The target is a short-chain dehydrogenase from Serratia.

Target sequence: MKKFAVITGASRGIGKAITEDFIKKAVFDVMAIVRTPSLAEHLREEWTMLNPACRLVIKVVDFSDTDAVQTLCHDLGKNKNLAVLINNAGIFMPGTTDIEYQNLLDMTEVNFFAPFLLTQAVSHAMQKNKQGYIINIASNAARRVISGIGAYSASKHALLGLSGSLMLELLPHNIKVTNINPGFTNTDMTRHFPNLADDEKIQPQDIVNCISFLLSLSPGAIIPNIDVECARFP

Starting minibinder: RSERLVPRALQRMMEVFQLFGEKLEFLEEDLAAAKEKADSSGGDGSPEVEEAIKKLEKKMEKLEEQRVKIMKQLDKEMQQQLKER

Structure prediction before any mutation:
């Protein structure tokens, strides 16, 4: 039976780039998690044309909806061929202690509780198979702090804390855990940035290349964190 | 191309600019979904759908104003640093 990969936050940016690379290679069956039904229908057509040989499942799950996440986790816990989990879904809300409480709850749910629950369900299934790789796309805000975004930074730091303990606990089961922490990335919203050329920024393909590298490692090698920074940012 | 490193303070403003942009992209998905729902209902949509669209548009406008403000500050700081060199 062909191994299965799950990518969250697959509809745009880094998540879309990762998903398309997995589809093109077709080494894994692919489950892409996206948030809106209409986008899922468009992406299904686009990605089927990209590589019809790849078995593709698109699931619509809003990570701010805990019940929907728990349903997804129940379904994933049954998948005996689950080999790779890419936790990429995330949202940004500004503020430190001045963040509105509901925004804090929503951001913590999406950035921490949802990947926690997914990782719990997936790691249990992976332990039965004695193989797996959990890759978290976090942020350089998980590694350092910036004034005015303290709540966001805390949610990303929390993910790295969970990841660190799991790396130690899952390694005896032949399951690896890596965090990729991207900095300033070339996206539609940073395109044509006036003081930095597009090719001077981190490219989504750089993150894809990191994942390909991680998946090629020998069993004896682990990488806990990859910090990917824009070369113009010291 | 510039070979100079971006000063730390500007780096942080650029990173925050990116994060606001990511939030705008997130809300653009919601807006597109809401507009599609309104079109499916014969073009007028329910009052609840129209109100949701207005709320999303207002929220996105506010976020864009913040991004423009950050970009203006970035331009000002970069111009000042060029003069000092």
């Amino acid at each position: 039976m062909k191994k299965f990969a799950v990518i969250t936050g697959a509809s745009r940016g880094i998540g879309k780039a990762i998903t398309e690379d997995f589809i093109k290679k077709a080494v894994f069956d692919v489950m892409a998690i996206v948030r809106t039904p209409s986008l899922a229908e468009h992406l299904r057509e686009e990605w089927t044309m990209l590589n019809p040989a790849c078995r593709l499942v698109i699931k619509v799950v809003d990570f701010s909806d805990t019940d929907a996440v728990q349903t997804l986790c129940h379904d994933l816990g049954k998948n005996k061929n689950l080999a790779v989990l890419i936790n990429n879904a995330g949202i940004f809300m500004p503020g430190t202690t001045d963040i509105e409480y509901q925004n804090l709850l929503d951001m913590t749910e999406v950035n921490f509780f949802a990947p926690f629950l997914l990782t719990q369900a997936v790691s249990h299934a992976m332990q039965k198979n004695k193989q797996g790789y959990i890759i978290n796309i976090a942020s350089n805000a998980a590694r350092r702090v910036i004034s005015g975004i303290g709540a966001y930074s805390a949610s990303k730091h929390a993910l790295l804390g969970l990841s660190g303990s799991l790396m130690l606990e899952l390694l005896p089961h032949n399951i690896k855990v890596t965090n990729i922490n991207p900095g300033f990335t070339n996206t539609d919203m940073t395109r044509h940035f006036p003081n930095l050329a597009d090719d001077e920024k981190i490219q989504p393909q750089d993150i894809v290349n990191c994942i390909s590298f991680l998946l090629s490692l020998s069993p004896g090698a682990i990488i806990p964190n990859i910090d990917v920074e824009c070369a113009r940012f010291p | 191309r510039s070979e100079r490193l971006v000063p730390r303070a500007l780096q942080r403003m650029m990173e925050v600019f990116q994060l606001f942009g990511e939030k705008l992209e997130f809300l653009e998905e919601d807006l597109a979904a809401a507009k599609e729902k309104a079109d499916s209902s014969g073009g007028d949509g329910s009052p609840e759908v129209e109100e949701a669209i207005k709320k999303l548009e207002k929220k996105m406008e506010k976020l864009e104003e913040q991004r423009v403000k950050i970009m203006k500050q970035l331009d000002k700081e970069m111009q000042q640093q060029l003069k000092e060199r």

All structures and binding effects here are computed, not measured, and may be mistaken.

## Mutant 1

Mutant M14→A/E29→D/V49→L is predicted to bind about as well as the starting design, which remains the reference. Alanine gives up target L196 but still meets F184, F193 and F233, suggesting that this aromatic patch accepts a small side chain. The shorter D29 keeps only its salt bridge to target R12, position 49 stays outside the interface, and the pose shifts.

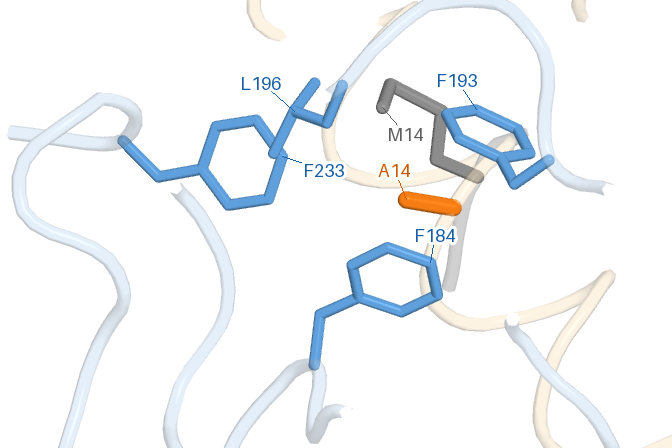
M14→A beside target F184, F193, L196 and F233, with the old side chain gray, the new orange and the target's residues blue. Throughout, dashed lines are the polar contacts of just the one model drawn; a bond that most other predictions lack is treated as absent in the text.

## Mutant 2

L10→N/M14→A/K23→Q/F26→L is expected to leave the binder holding the target more tightly. Q23 adds a hydrogen bond to the backbone of target F92, while L26 keeps the phenylalanine's contacts with target R35 and I91 and also reaches R12. N10 grazes the aromatic patch where A14 sits. No single mutation can be credited, and all four enter the new reference.

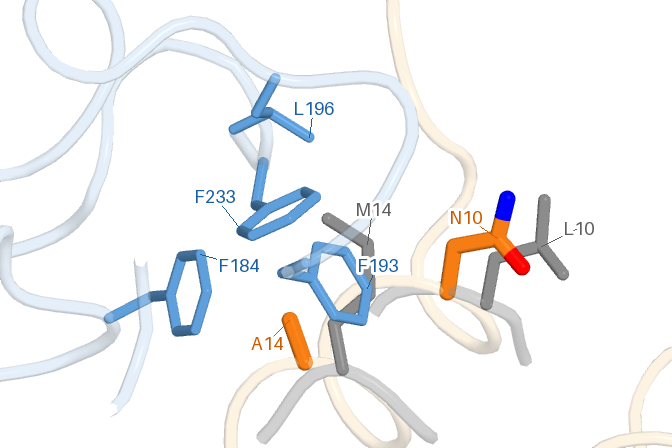
M14→A and L10→N near target F184, F193, L196 and F233.

## Mutant 3

Consider V16→E/E25→D/E29→R. It is predicted to hurt binding severely, and the complex cannot be modelled reliably. In the reference, V16 lies against target I146 and I149, while E25 and E29 pair with target R12 and R35. Placing a charge among isoleucines, or an arginine opposite arginines, could explain the loss.

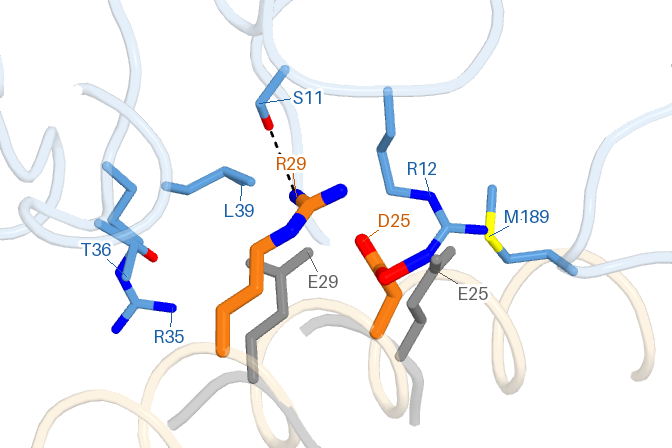
E29→R and E25→D near target S11, R12, R35 and M189.

## Mutant 4

Mutant A14→D/F20→S/L26→M/L27→D is modelled as a badly compromised binder. The pose shifts, and positions 14, 20 and 26 lose target F233, P94 and I91, respectively; D27 makes no lasting contact. Aspartate at 14 and serine at 20 probably suit their nonpolar surroundings poorly.

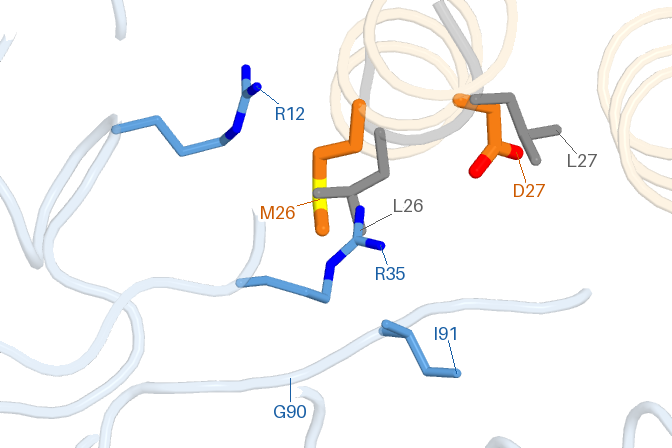
L26→M and L27→D beside target R12, R35, G90 and I91.

## Mutant 5

P7→R/F17→W/A33→D is expected to tighten binding. Two previously idle positions now engage: R7 rests on target F233 and hydrogen-bonds to its backbone, while D33 meets target T36 and hydrogen-bonds to the side chain and backbone of S38. W17 keeps the contact with target F193. Anchoring the first helix toward both ends plausibly explains the gain, and all three mutations join the reference.

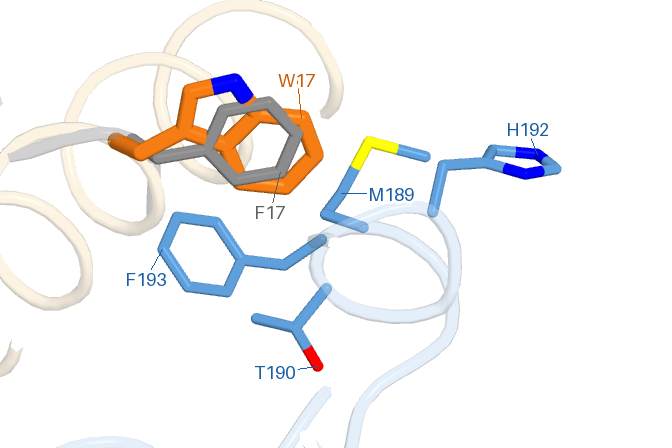
F17→W beside target M189, T190, H192 and F193.

## Mutant 6

Take M13→S/E15→L/E25→N/E77→R. It is predicted to hurt binding. L15 touches target N140 and A141 but cannot form the glutamate's salt bridge to R144, and N25 likewise loses the bridge to target R12. Contacts at 13 and 77 are unchanged. Lost charge pairing may contribute, though the two bridges need not matter equally.

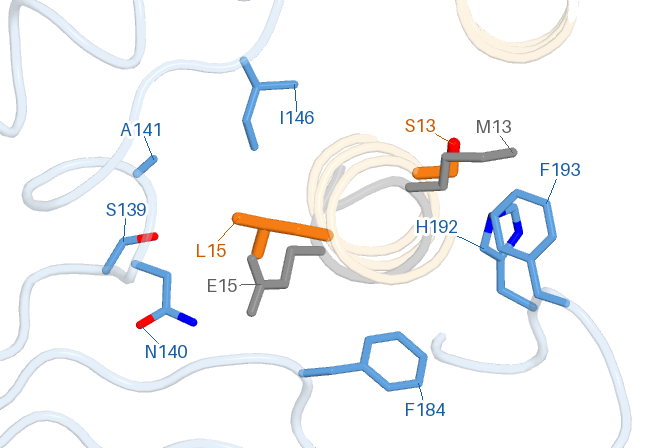
E15→L and M13→S near target N140, A141, I146 and F193.

## Mutant 7

Mutant M13→L/Q18→L/I70→V/E77→A behaves as a weaker binder in the predictions. L18 still meets target F184 and T190 but lacks the amide that bonded to the T185 backbone. In the second helix, V70 and A77 release target G148 and S147, while position 13 had little contact to lose. The missing hydrogen bonds at 18 and 77 are plausible causes.

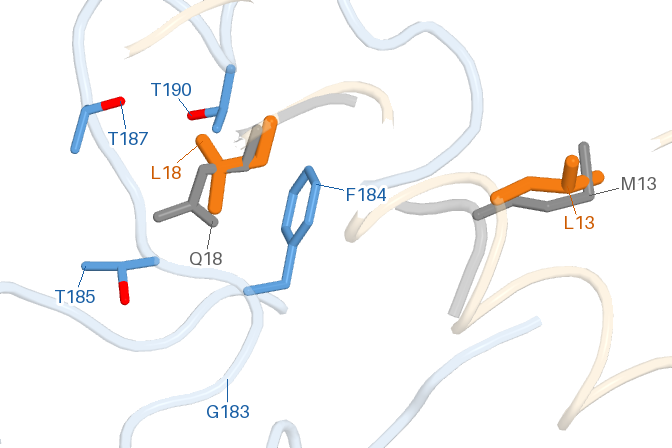
Q18→L and M13→L near target F184, T185 and T190.

## Mutant 8

E15→Q/L74→F/E77→P is expected to loosen binding. Q15 trades the salt bridge to target R144 for a hydrogen bond to N140, and position 74 moves from target I146 to F193. P77 loses the hydrogen bond to target S147 and, lacking a backbone NH, may also disturb the second helix.

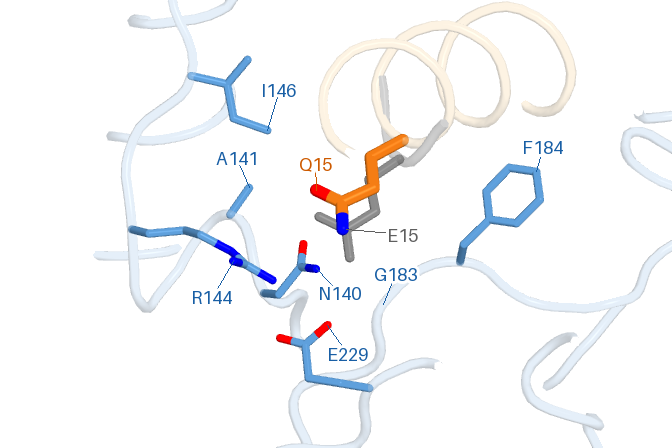
E15→Q among target N140, R144, I146 and E229.

## Mutant 9

Consider Q18→V/G21→F/E25→Y. It lowers predicted affinity. Like leucine, V18 cannot hydrogen-bond to target T185, again suggesting that the glutamine amide matters. F21 only brushes target M189 despite its bulk, and Y25 lies against target R12, D188 and M189 without the former salt bridge.

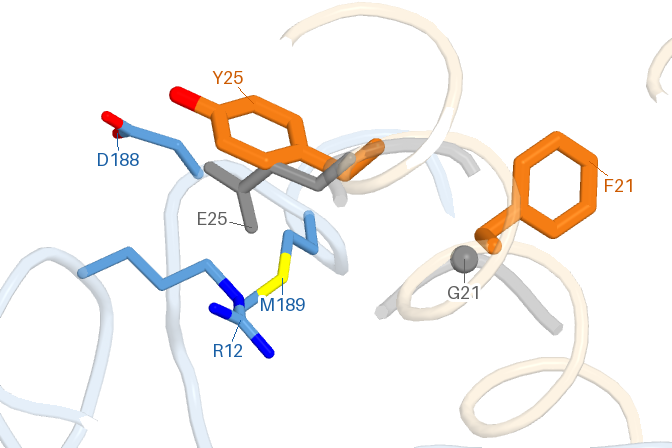
E25→Y and G21→F beside target R12, D188 and M189.

## Mutant 10

Mutant L19→W/Q23→L/L26→E is modelled as a compromised binder. W19 extends to target A141, I146 and I149, and E26 forms salt bridges with target R12 and R35 but leaves I91. L23 forfeits the hydrogen bond to target F92. The added contacts apparently do not offset these losses, or the tryptophan may crowd its site.

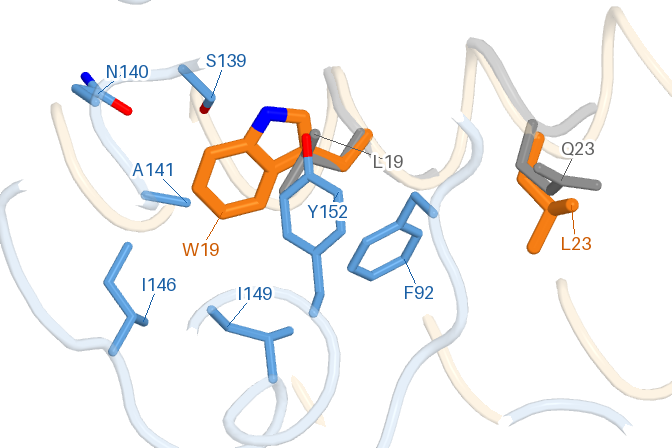
L19→W and Q23→L near target F92, I146, I149 and Y152.

## Mutant 11

E25→Q/S40→A/M60→I is expected to leave binding about as tight as before, and is not carried forward. Q25 stays against target R12 and M189 without a salt bridge, and positions 40 and 60 lie outside the interface. The charge at 25 seems dispensable, perhaps because repulsion from target D188 offsets its attraction to R12.

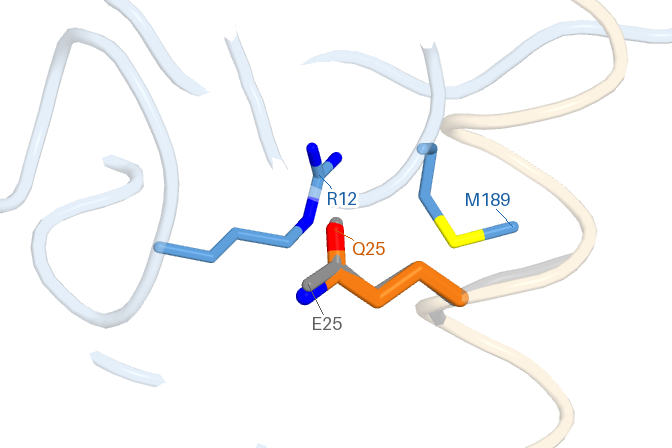
E25→Q beside target R12 and M189.

## Mutant 12

Take R4→A/Q11→R/E25→Q. It makes little difference to predicted binding, so the reference stands. R11 keeps target F233 but loses the hydrogen bond to E229 and approaches the like-charged R144; new packing against that arginine may compensate. Position 4 has no stable contact, and Q25 again appears tolerated.

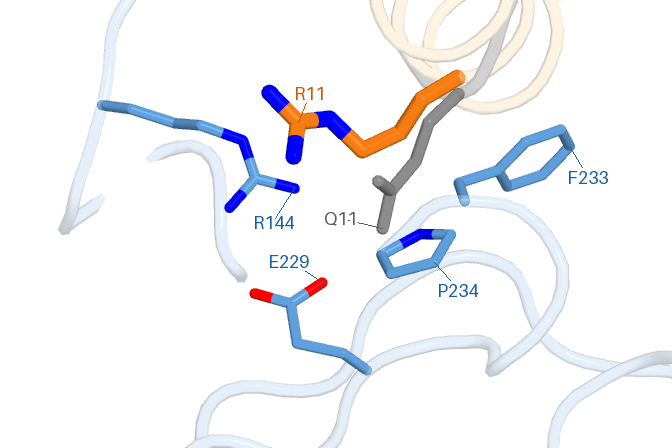
Q11→R among target R144, E229, F233 and P234.

## Mutant 13

Mutant F20→K/E22→W/D30→Y is predicted to be a severely compromised binder, with no dependable placement on the target. In the reference, F20 covers target F92 and P94, the E22 backbone bonds to target R12, and D30 pairs with target R35. Losing both aromatic packing and a salt bridge is a plausible cause.

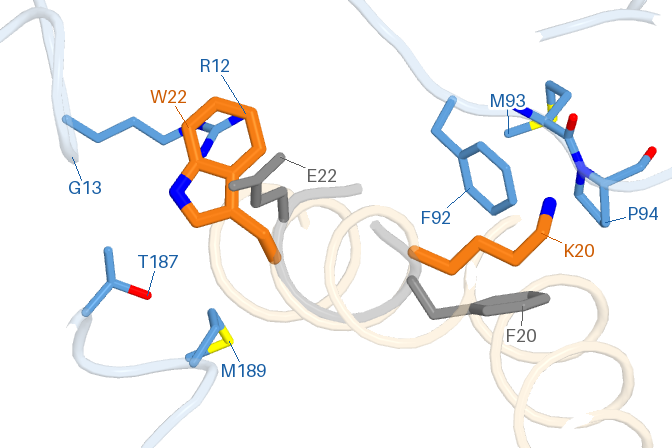
E22→W and F20→K, overlaid on the reference pose, near target R12, F92, P94 and M189.

## Mutant 14

F20→N/L26→D/D30→Q/Q66→N is expected to leave binding far weaker. N20 only grazes target F92, and both it and N66 lose target P94. D26 takes over the salt bridge to target R35 from position 30 but surrenders the leucine's packing. Stripping cover from target I91, F92 and P94 is probably costly.

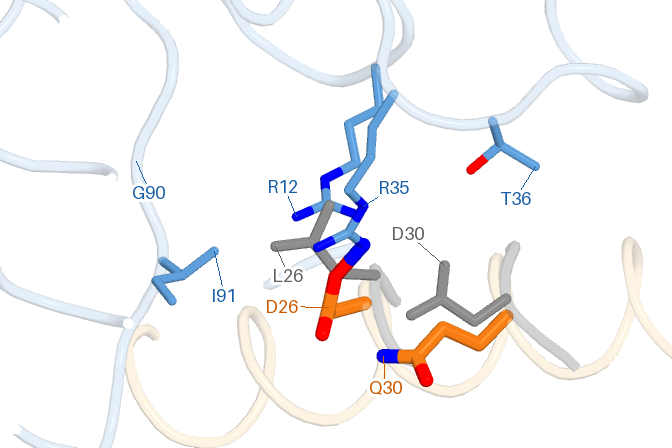
L26→D and D30→Q beside target R12, R35, T36 and I91.

## Mutant 15

Consider L19→F/E29→R/K62→F/L74→S. It sharply reduces predicted affinity. F19 adds contacts with target A141 and I149, and F62 exchanges a salt bridge to target E100 for packing against M93 and P94. S74 releases target I146. R29 still hydrogen-bonds to target S11 but cannot pair with R12, consistent with that site preferring an acid.

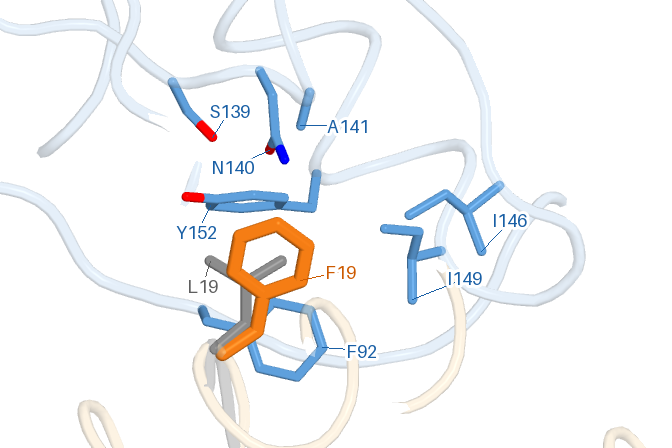
L19→F among target F92, A141, I149 and Y152.

## Mutant 16

Mutant Q11→N/V16→L/I70→H is computed to be a poorer binder. The shorter N11 loses the hydrogen bond to target E229, a loss tolerated in mutant 12. L16 leaves target I146 and only skims F92 and I149, so the compact valine may fit better. H70 retains target G148 and adds P94.

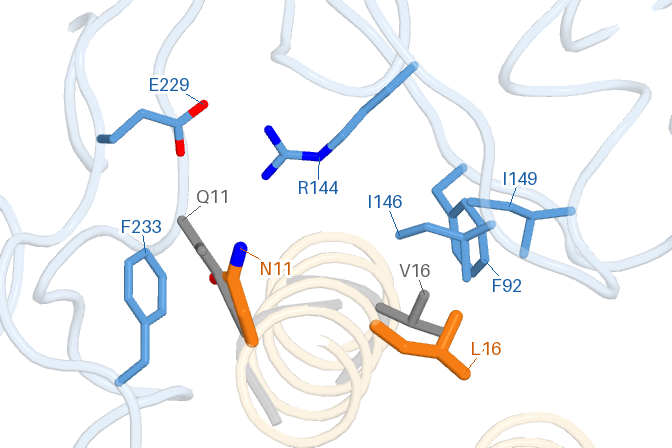
Q11→N and V16→L near target I146, I149, E229 and F233.

## Mutant 17

E15→F/L26→N/I70→F/Q81→E is expected to leave the target less tightly bound. F15 meets target N140, A141 and I146 but loses the R144 salt bridge, and N26 replaces the leucine's packing with a hydrogen bond to target R12. Either exchange could be responsible. F70 adds target I149, while position 81 stays out of contact.

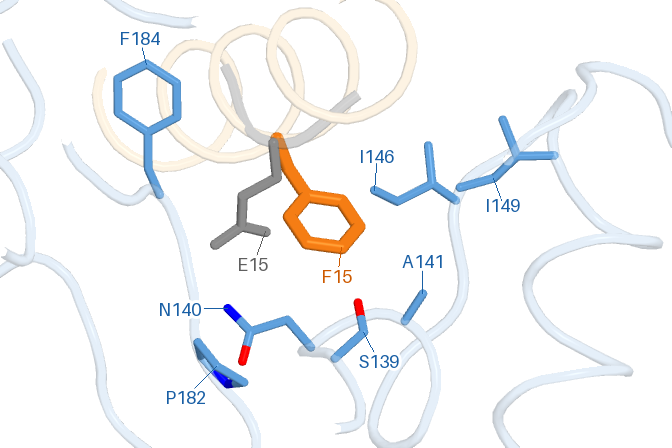
E15→F among target N140, A141, I146 and F184.

## Mutant 18

Take L26→Y/D33→E/I70→V/L74→A. It is predicted to hurt binding. Y26 keeps target R35 and I91 but loses R12, whereas E33 preserves the hydrogen bonds to target S38. The smaller V70 and A74 no longer reach target G148 and I146, which may weaken support from the second helix.

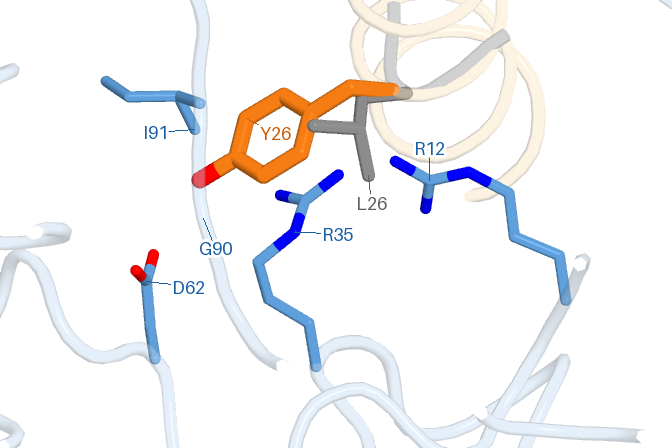
L26→Y beside target R12, R35 and I91.

## What the predictions favor

The best design overall is mutant 5, which carries P7→R/L10→N/M14→A/F17→W/K23→Q/F26→L/A33→D relative to the start.

Final sequence: RSERLVRRANQRMAEVWQLFGEQLELLEEDLADAKEKADSSGGDGSPEVEEAIKKLEKKMEKLEEQRVKIMKQLDKEMQQQLKER

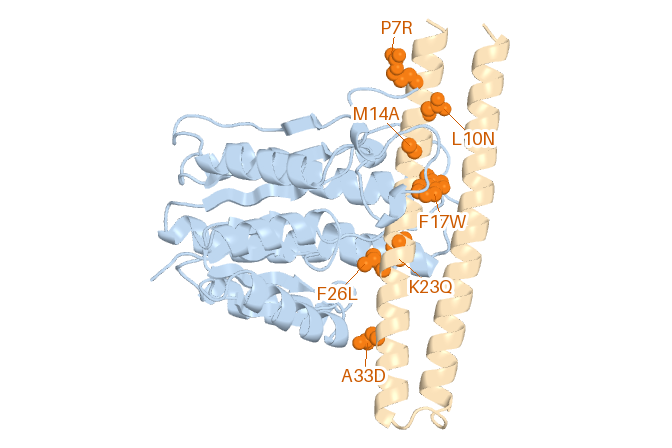
The final complex, with the target pale blue, the binder pale orange and side chains that differ from the start as orange spheres.

Because mutations always come in groups, preferences at single positions remain inferences. The predictions favor a first helix with a nonpolar center: V16 against target I146 and I149, L19 and F20 around target F92, and L26 on target I91 and the neighboring arginines. Alanine suffices at 14. In the second helix, I70 and L74 appear to support the interface at target G148 and I146.

The favored polar residues have specific partners. Acids at 15, 29 and 30 pair with target R144, R12 and R35, and glutamines at 18 and 23 bond to the target backbone at T185 and F92. Binder R7 and D33 secure the ends at target F233 and S38, while positions 11 and 25 allow some variation. The predictions disfavor polar or charged residues at 20 and 26, an acid at 14 or 16, arginine at 29, and extra nonpolar contact gained at the expense of the polar bonds at 15, 18 or 23.